User: A tryptophan sits on a helix of this target, a VRR-NUC domain-containing protein from an unclassified Pedobacter, and an antibody Fv is modelled against it.

The target is: MEFRDQSEVAIQSKAYVNLWNNRPDLRGRVFAINNNSQNSIKGALNKSMGVLPGVADMAFILNNGGILWIEWKTPTGSQSKQQIEWEKTITQLGHTYVIVHSEQEFLLVIDQYNA

The starting Fv is: VH: QVQLQQSGAELVKPGASVKLSCKASGYTFTKFYMYWVKQRPGQGLEWIGEIYPKNGNTNFNEKFKSKATLTVDKSSSTAYMQLSSLTSEDSAVYYCTRFSDSGYWGQGTLVTVSA VL: DIQMTQSPASLSVSVGETVTITCRASENVGYFLAWYQQKQGKSPQLLVYAVLFLADGVPSRFSGSGSGTQYSLKINSLQSEDFGSYYCQHEGFYSATFGGGTKLEIK

Folding the sequences together gives this model.
């Protein structure tokens, strides 16, 4: 059983297809992170390989060498406890984490942080 | 108002070459890949290849790799496709297009190869 | 290389009917799948982007669906302006592929 909302996956996927075609300058700098397991057999292997619940859905490699961590949610979705804890951990270490609820928000965030 | 304006119809002899043009307006030419598509009379669409005007990078359908050459002129915002060693199989309408969630296509250029 | 097999190749239907056109990919293509309409003598026009999302101005009687290797375009309550050819299209990382097309004709 997947833990991600399927409408969340669809929204993220459409945004990425659009980014791929409209921002070829960003190809290779924006990518998804595997942060979920679907069954106990794959879940055990994924854990051994370092797949971790709570990690952001995407990373954006910035011009200054930093990374923007991007979490996707539906318009009404909220973070899990693992996501809140992970956000707190990396923010305390000085990293930037953002939550986006739509393709429009995602594209604005990409433009804002592509300095 | 993105526009892709293609050059006029061509009547050419077998064995010759032809160079087709696609002039872009209404957007920044160097920021998006340009794609070329072939359509023979009464037939479907075939992808020929693509070019990134910013750096000239190309990718081709293997079927067309020795047939088509893609270039750009950044100063005139114009993409070019040269077709070489023409045969009757090259008689078709050729489109330039920019894949996106808006779907921009040129009007097509008819090439007729006739002895 | 990814193959896109479209069916049916042609379809004769009446105004008001519901039509489903299918596109089968030789491997999983995810959300990099679009649908185009082409009317006689015209350039293709985008209908559906990223499997599910209608392009601006496309009537809601059109819908896209599918995942993995099987995708569909559905037209509810067909209108006279919907006749023409329909193509699915996949965009890979360094390539693109069109389906063979479906010609939709008035009965």
């Amino acid at each position: 059983m997947e833990f991600r909302d399927q409408s969340e996956v669809a929204i993220q996927s459409k945004a990425y297809v659009n980014l791929w075609n409209n921002r070829p300058d960003l190809r290779g700098r924006v990518f998804a992170i595997n942060n979920n397991s679907q069954n106990s057999i794959k879940g055990a292997l994924n854990k051994s390989m370092g797949v971790l619940p709570g990690v952001a859905d995407m990373a954006f490699i910035l011009n200054n060498g930093g990374i923007l961590w991007i979490e996707w949610k539906t318009p009404t979705g909220s973070q899990s406890k693992q996501q809140i804890e992970w956000e707190k951990t990396i923010t305390q270490l000085g990293h930037t984490y953002v939550i986006v609820h739509s393709e429009q928000e995602f594209l604005l965030v990409i433009d804002q942080y592509n300095a | 108002q993105v526009q892709l304006q293609q050059s006029g119809a061509e009547l050419v002899k077998p064995g010759a070459s032809v160079k087709l043009s696609c002039k872009a307006s209404g957007y920044t030419f160097t920021k998006f890949y340009m794609y070329w598509v072939k359509q023979r009379p009464g037939q479907g669409l075939e992808w020929i290849g693509e070019i990134y005007p910013k750096n000239g990078n190309t990718n081709f359908n293997e079927k067309f790799k020795s047939k088509a050459t893609l270039t750009v002129d950044k100063s005139s915002s114009t993409a070019y496709m040269q077709l070489s060693s023409l045969t009757s199989e090259d008689s078709a309408v050729y489109y330039c297009t920019r894949f996106s969630d808006s779907g921009y296509w040129g009007q097509g250029t008819l090439v007729t190869v006739s002895a | 290389d990814i193959q896109m097999t479209q069916s049916p190749a042609s379809l004769s239907v009446s105004v008001g009917e519901t039509v489903t056109i299918t596109c089968r990919a030789s491997e999983n293509v995810g959300y990099f799948l679009a649908w185009y309409q082409q009317k006689q003598g015209k350039s293709p026009q985008l209908l559906v982007y990223a499997v599910l999302f209608l392009a601006d101005g496309v009537p809601s009687r059109f819908s896209g669906s599918g995942s993995g290797t099987q995708y569909s375009l559905k037209i509810n309550s067909l209108q006279s302006e919907d006749f023409g050819s329909y193509y699915c299209q996949h965009e890979g990382f360094y390539s693109a592929t069109f389906g063979g097309g479906t010609k939709l004709e008035i009965k």

What surrounds that tryptophan?

Advisor: Trp20 belongs to a largely helical patch running from Val9 to Arg27. Binder residues carry HC or LC and are numbered sequentially along each chain; unprefixed residues are the target's. Every structure and outcome here is computed, with no lab measurement.

User: HC Tyr52 rests on Pro24, and LC Phe93 on Trp20. Is HC p.Tyr52Lys + LC p.Phe93Thr expected to enhance or reduce affinity?

Advisor: It is expected to reduce it sharply, and no reliable bound arrangement emerges. Two ring-on-ring contacts are removed together, so neither mutation can be blamed alone.

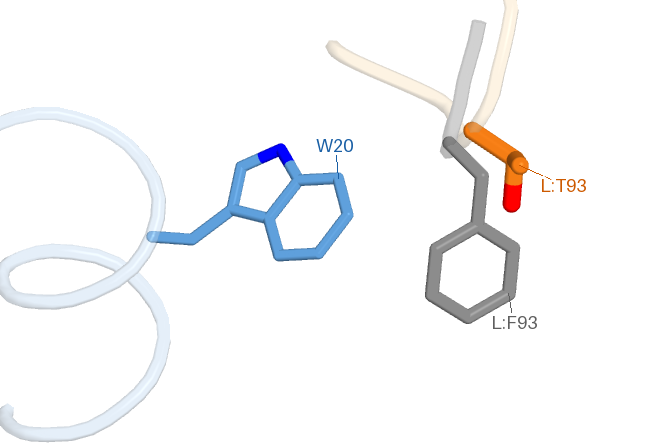
LC p.Phe93Thr, laid onto the earlier pose near Trp20, with the old side chain gray, the new one orange and target residues blue. Throughout, dashed lines are the polar contacts of just the one model drawn; the text counts only contacts that most of the models share.

User: HC Asp101 salt-bridges Lys14 and hydrogen-bonds to Asn18, though it lies near the like-charged Glu103. LC Gly92 grazes Trp20. Does HC p.Asp101Tyr + LC p.Gly92Leu make a better or worse binder?

Advisor: A worse one, as predicted. HC Tyr101 lies against Val17, and LC Leu92 finds no steady partner. The new packing may not repay the lost polar bonds.

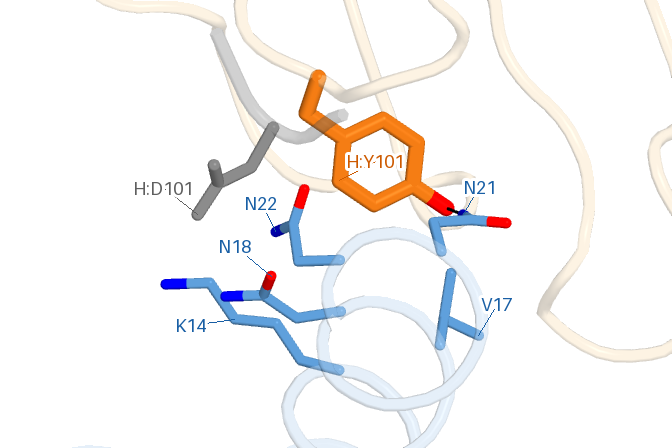
HC p.Asp101Tyr with Lys14, Val17 and Asn18.

User: LC Tyr31 covers Ala10 and Ser13. With LC p.Tyr31Arg, is binding tightened or loosened?

Advisor: Greatly loosened in the prediction, with no convincing placement of the Fv. These small residues probably leave a shallow surface that suits a broad ring and offers arginine no countercharge.

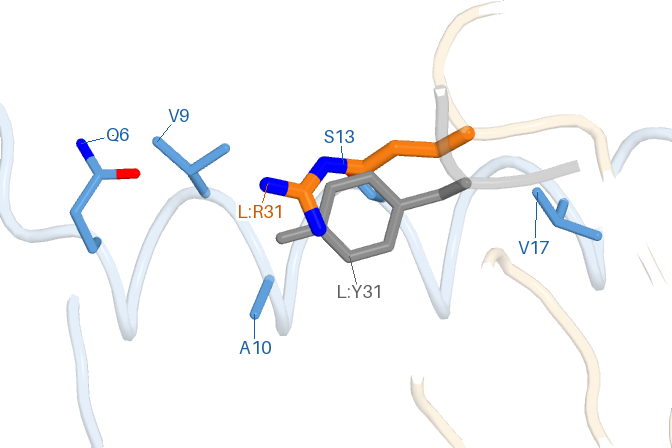
LC p.Tyr31Arg with Val9, Ala10 and Ser13.

User: Does HC p.Tyr52Ala, removing the ring over Pro24, hold the target more tightly?

Advisor: No, its predicted grip is far looser, and the complex becomes uncertain. Proline stacks well against aromatic faces, which a methyl group presumably cannot replace.

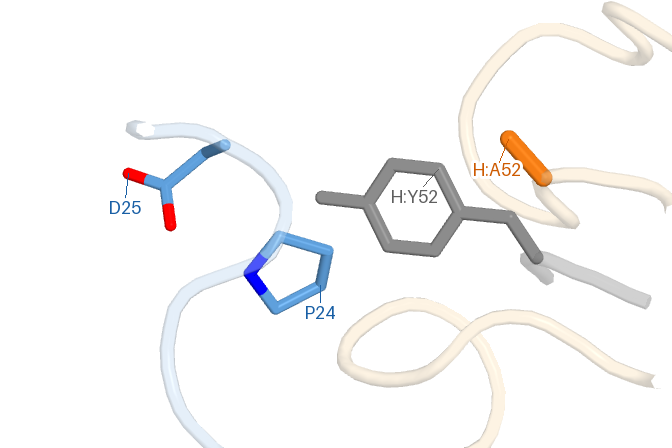
HC p.Tyr52Ala with Pro24 and Asp25.

User: At that same Pro24 contact, will the target be bound less tightly after HC p.Tyr52Met?

Advisor: Yes, much less tightly by prediction, again without a dependable pose. Methionine is sizeable and hydrophobic, so the position seems to need something more specific, probably a flat ring.

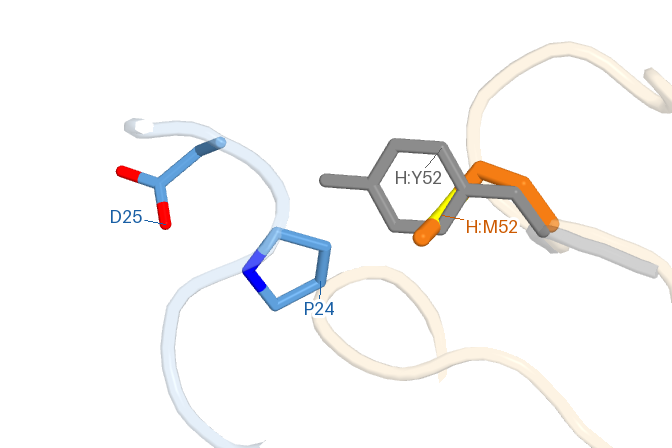
HC p.Tyr52Met, laid onto the earlier pose near Pro24 and Asp25.

User: HC Asp101 meets Lys14 and Asn18, while LC Tyr31 meets Ala10 and Ser13. Is HC p.Asp101Arg + LC p.Tyr31Leu a gain-of-binding mutant?

Advisor: No, a large loss is predicted, and the model cannot settle the complex. Charge reversal beside Lys14 and the missing ring could both contribute.

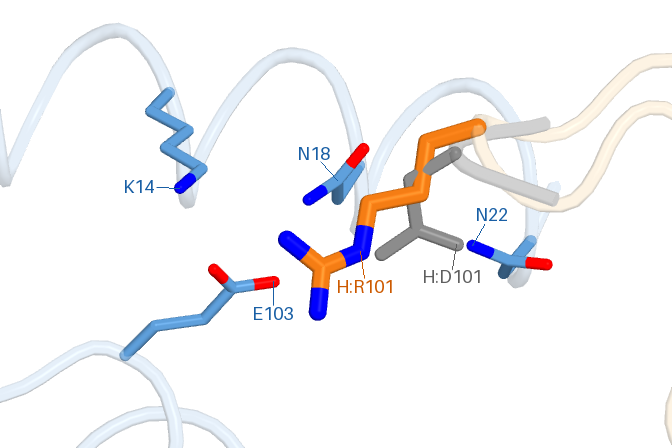
HC p.Asp101Arg, from the mutant with LC p.Tyr31Leu, near Lys14, Asn18 and Glu103.

User: LC Phe53 lies on Ala10 and Lys14. Paired with that same swap at HC Asp101, is HC p.Asp101Arg + LC p.Phe53Trp expected to raise or lower affinity?

Advisor: It is expected to lower it. HC Arg101 salt-bridges Glu103 but gives up Lys14 and Asn18, perhaps a poor trade. LC Trp53 keeps its predecessor's partners. Since a pose survives with this arginine, LC Leu31 probably contributes to the previous mutant's larger loss.

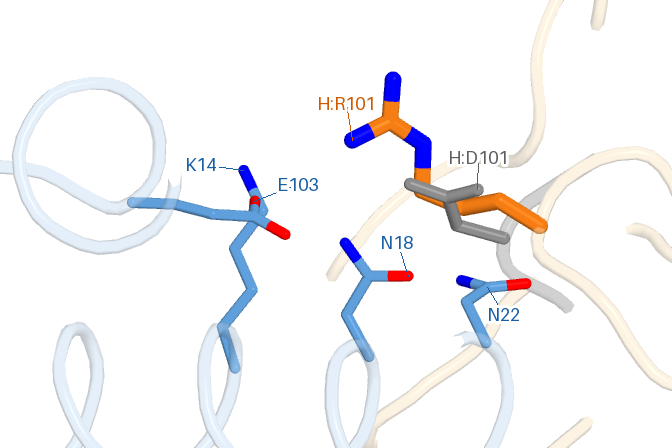
HC p.Asp101Arg, from the mutant with LC p.Phe53Trp, near Lys14, Asn18 and Glu103.

User: HC Tyr33 contacts Pro24 and Arg27, and HC Phe99 brushes Asn21 and Asn22. Is HC p.Tyr33Trp + HC p.Phe99Tyr a better or worse binder?

Advisor: Worse, the model says. HC Trp33 keeps Pro24 but loses Arg27. HC Tyr99 hydrogen-bonds to Asn21, while LC Glu91 switches its bond from Asn21 to Trp20. The added bulk may rearrange the polar contacts more than it strengthens them.

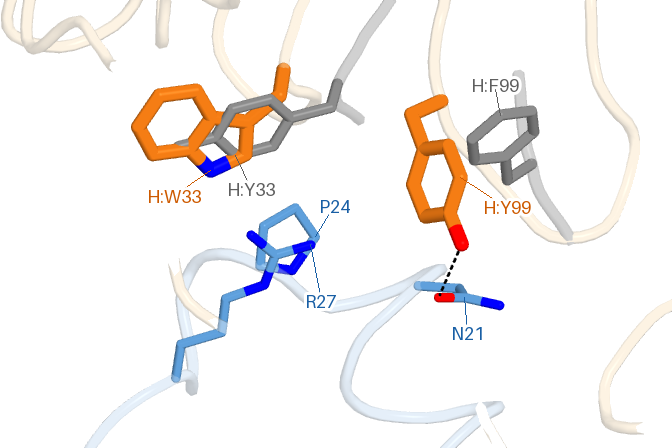
HC p.Tyr33Trp + HC p.Phe99Tyr with Asn21, Pro24 and Arg27.

User: LC Phe93 leans on Trp20. Does LC p.Phe93Ile tighten or loosen binding?

Advisor: It loosens predicted binding severely, leaving no trustworthy pose. Isoleucine stays hydrophobic, but its branched shape probably fits the indole less well than an aromatic ring does.

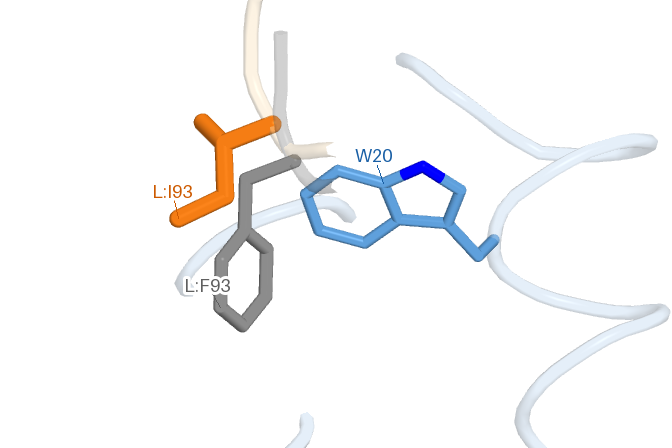
LC p.Phe93Ile with Trp20.

User: LC Phe32 touches Tyr16, Val17 and Trp20. Does LC p.Phe32Trp hold on more tightly?

Advisor: Yes, in the prediction, and it becomes the best design so far. LC Trp32 keeps all three partners, and its larger ring plausibly covers this hydrophobic face more fully. Elsewhere, HC Tyr52 gains a hydrogen bond to the Asp25 backbone and HC Phe99 settles against Asn21, while LC Ala50 leaves Lys14.

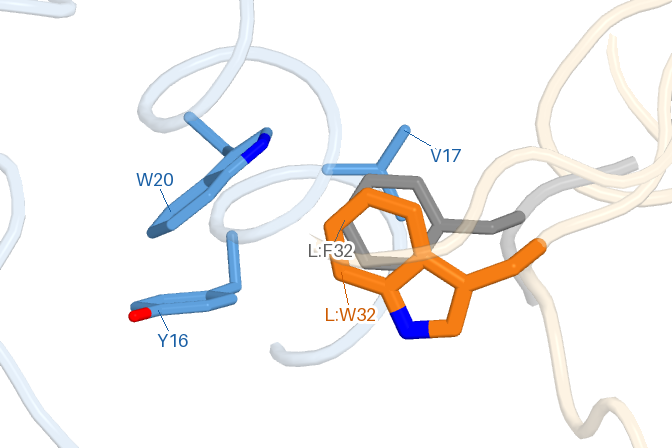
LC p.Phe32Trp with Tyr16, Val17 and Trp20.

User: In that design, LC Glu91 hydrogen-bonds to Asn21, and LC Phe93 touches Tyr16 and Trp20. Will the target be bound less tightly after LC p.Glu91Gln + LC p.Phe93Tyr?

Advisor: No, more tightly according to the model, so both join LC Trp32 in the best design so far. LC Gln91 keeps the Asn21 bond without a charge, and LC Tyr93 stays on Trp20, though not Tyr16. The recent gains at HC Tyr52 and HC Phe99 disappear. The contacts don't explain the improvement, and neither mutation earns sole credit.

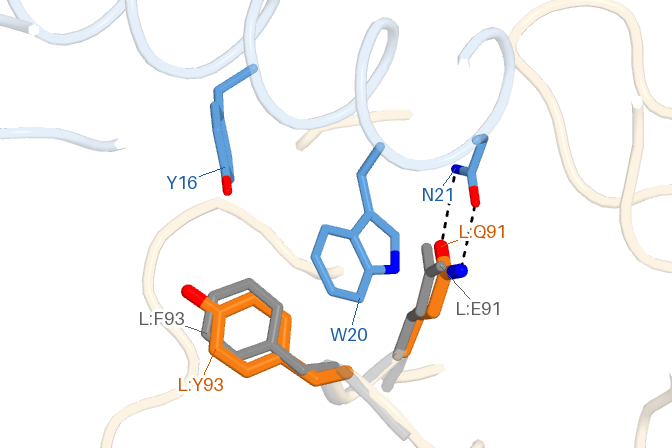
LC p.Glu91Gln + LC p.Phe93Tyr with Tyr16, Trp20 and Asn21.

User: HC Tyr52 still sits on Pro24, and HC Phe99 just reaches Asn21. Should HC p.Tyr52Arg + HC p.Phe99Leu count as gaining binding?

Advisor: No, it is predicted to lose heavily. HC Arg52 still touches Pro24, and HC Leu99 makes a backbone hydrogen bond with Asn21. HC Asp101 even recovers its bonds to Lys14 and Asn18, which the best design so far lacks. Given the earlier replacements of HC Tyr52, its missing ring is the likelier cause.

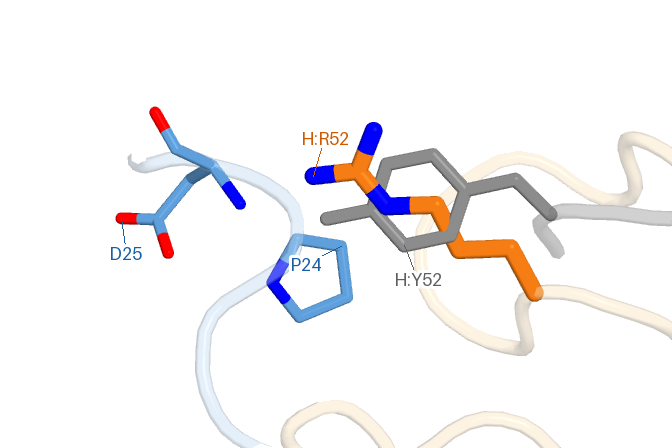
HC p.Tyr52Arg with Pro24 and Asp25.

User: LC Tyr93 rests on Trp20, which LC Tyr94 only skims. Is LC p.Tyr93Trp + LC p.Tyr94Gln expected to enhance or reduce affinity?

Advisor: It is expected to do neither, and is not carried forward. LC Trp93 reaches both Tyr16 and Trp20, while LC Gln94 has no lasting contact. Another aromatic seems acceptable at LC 93, though the two effects could cancel.

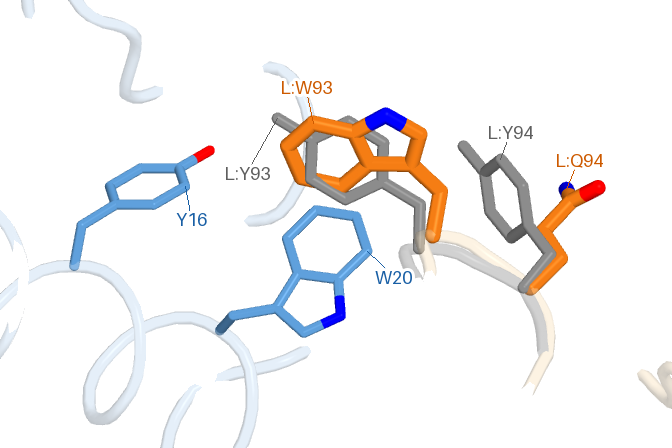
LC p.Tyr93Trp + LC p.Tyr94Gln with Tyr16 and Trp20.

User: LC Tyr31 remains over Ala10 and Ser13. Does LC p.Tyr31His give a better or worse binder?

Advisor: A worse one, by prediction. Histidine keeps both contacts, so a ring may be enough to hold the pose, but this smaller, more polar one probably covers the surface less well.

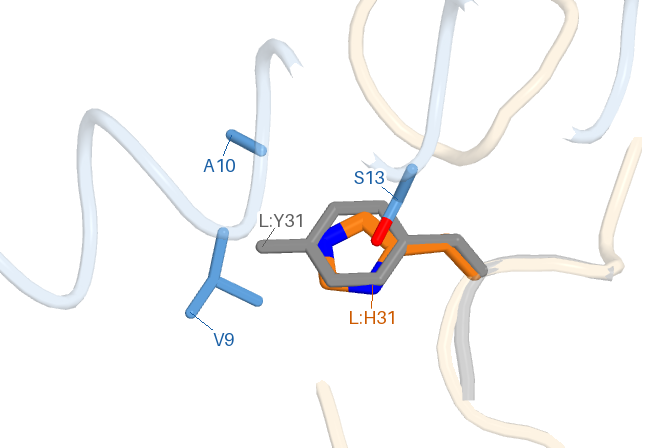
LC p.Tyr31His with Val9, Ala10 and Ser13.

User: LC Gln91 bonds to Asn21, and LC Tyr93 contacts Trp20. With LC p.Gln91Leu + LC p.Tyr93Phe, is binding tightened or loosened?

Advisor: Markedly loosened, as modelled. LC Leu91 touches Asn21, but its side chain cannot hydrogen-bond. LC Phe93 stays on Trp20 and adds a backbone hydrogen bond, and HC Asp101 regains its polar bonds. Phenylalanine serves at LC 93 in earlier designs, so suspicion falls on leucine leaving the Asn21 amide unsatisfied.

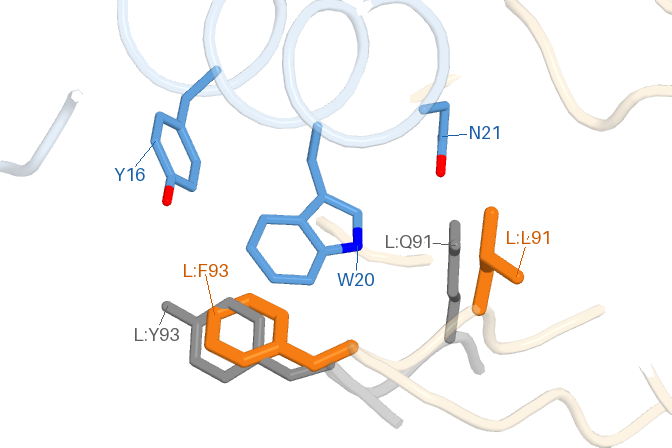
LC p.Gln91Leu + LC p.Tyr93Phe with Tyr16, Trp20 and Asn21.

User: LC Tyr31 lies on Ala10 and Ser13, and LC Tyr93 on Trp20. Does LC p.Tyr31Asn + LC p.Tyr93Val grip more tightly?

Advisor: No, the predicted grip is far weaker, with no credible docking. Both positions seem to prefer rings, although this pair cannot apportion the loss.

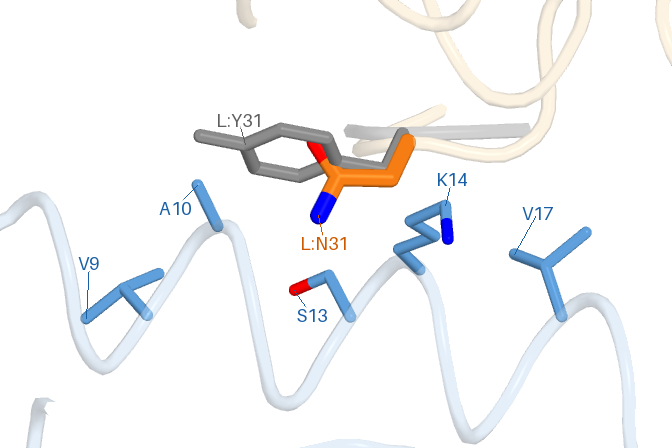
LC p.Tyr31Asn, laid onto the earlier pose near Ala10, Ser13 and Lys14.

User: HC Phe32 lies against Asn22. Will the target be bound less tightly after HC p.Phe32Tyr?

Advisor: No, about equally tightly in the prediction, so the mutation is not kept. The ring stays on Asn22, and the hydroxyl apparently adds little.

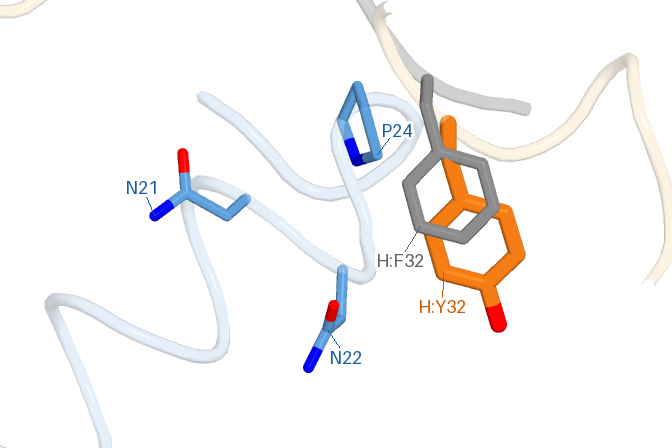
HC p.Phe32Tyr with Asn21, Asn22 and Pro24.

User: Which design comes out best overall?

Advisor: The one carrying LC p.Phe32Trp + LC p.Glu91Gln + LC p.Phe93Tyr. It is predicted to bind better than the start, with moderate confidence in the interface.

Its sequence is: VH: QVQLQQSGAELVKPGASVKLSCKASGYTFTKFYMYWVKQRPGQGLEWIGEIYPKNGNTNFNEKFKSKATLTVDKSSSTAYMQLSSLTSEDSAVYYCTRFSDSGYWGQGTLVTVSA VL: DIQMTQSPASLSVSVGETVTITCRASENVGYWLAWYQQKQGKSPQLLVYAVLFLADGVPSRFSGSGSGTQYSLKINSLQSEDFGSYYCQHQGYYSATFGGGTKLEIK

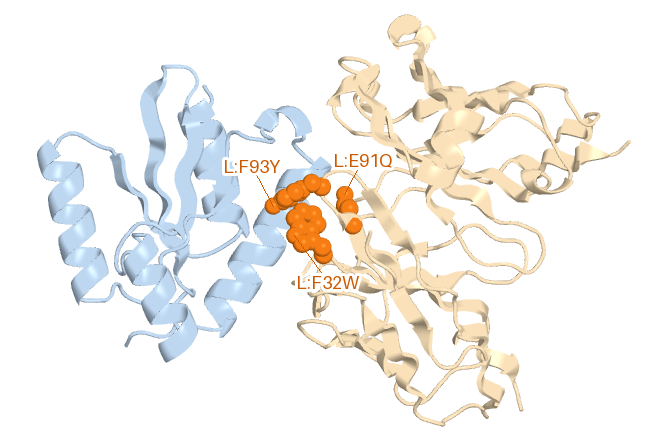
The whole final complex, with the target pale blue, the binder pale orange and the side chains that differ from the start as orange spheres.

User: What does this target want from a binder?

Advisor: The predictions favor aromatic rings along the patch: tryptophan at LC 32 across Tyr16, Val17 and Trp20, an aromatic at LC 93 against Trp20, tyrosine at LC 31 over Ala10 and Ser13, and tyrosine at HC 52 on Pro24. They also favor a hydrogen-bonding partner for Asn21 at LC 91, glutamine in the best design.

HC 32 accepts phenylalanine or tyrosine against Asn22. HC Tyr33 and HC Asp101 are reasonably left alone, though their replacements appear only in pairs, and the best design does without the Lys14 salt bridge.

The predictions argue against non-aromatic side chains at HC 52, LC 31 and LC 93, even hydrophobic ones, and probably against a nonpolar residue at LC 91. Extra polar bonds elsewhere do not appear to make up for those losses.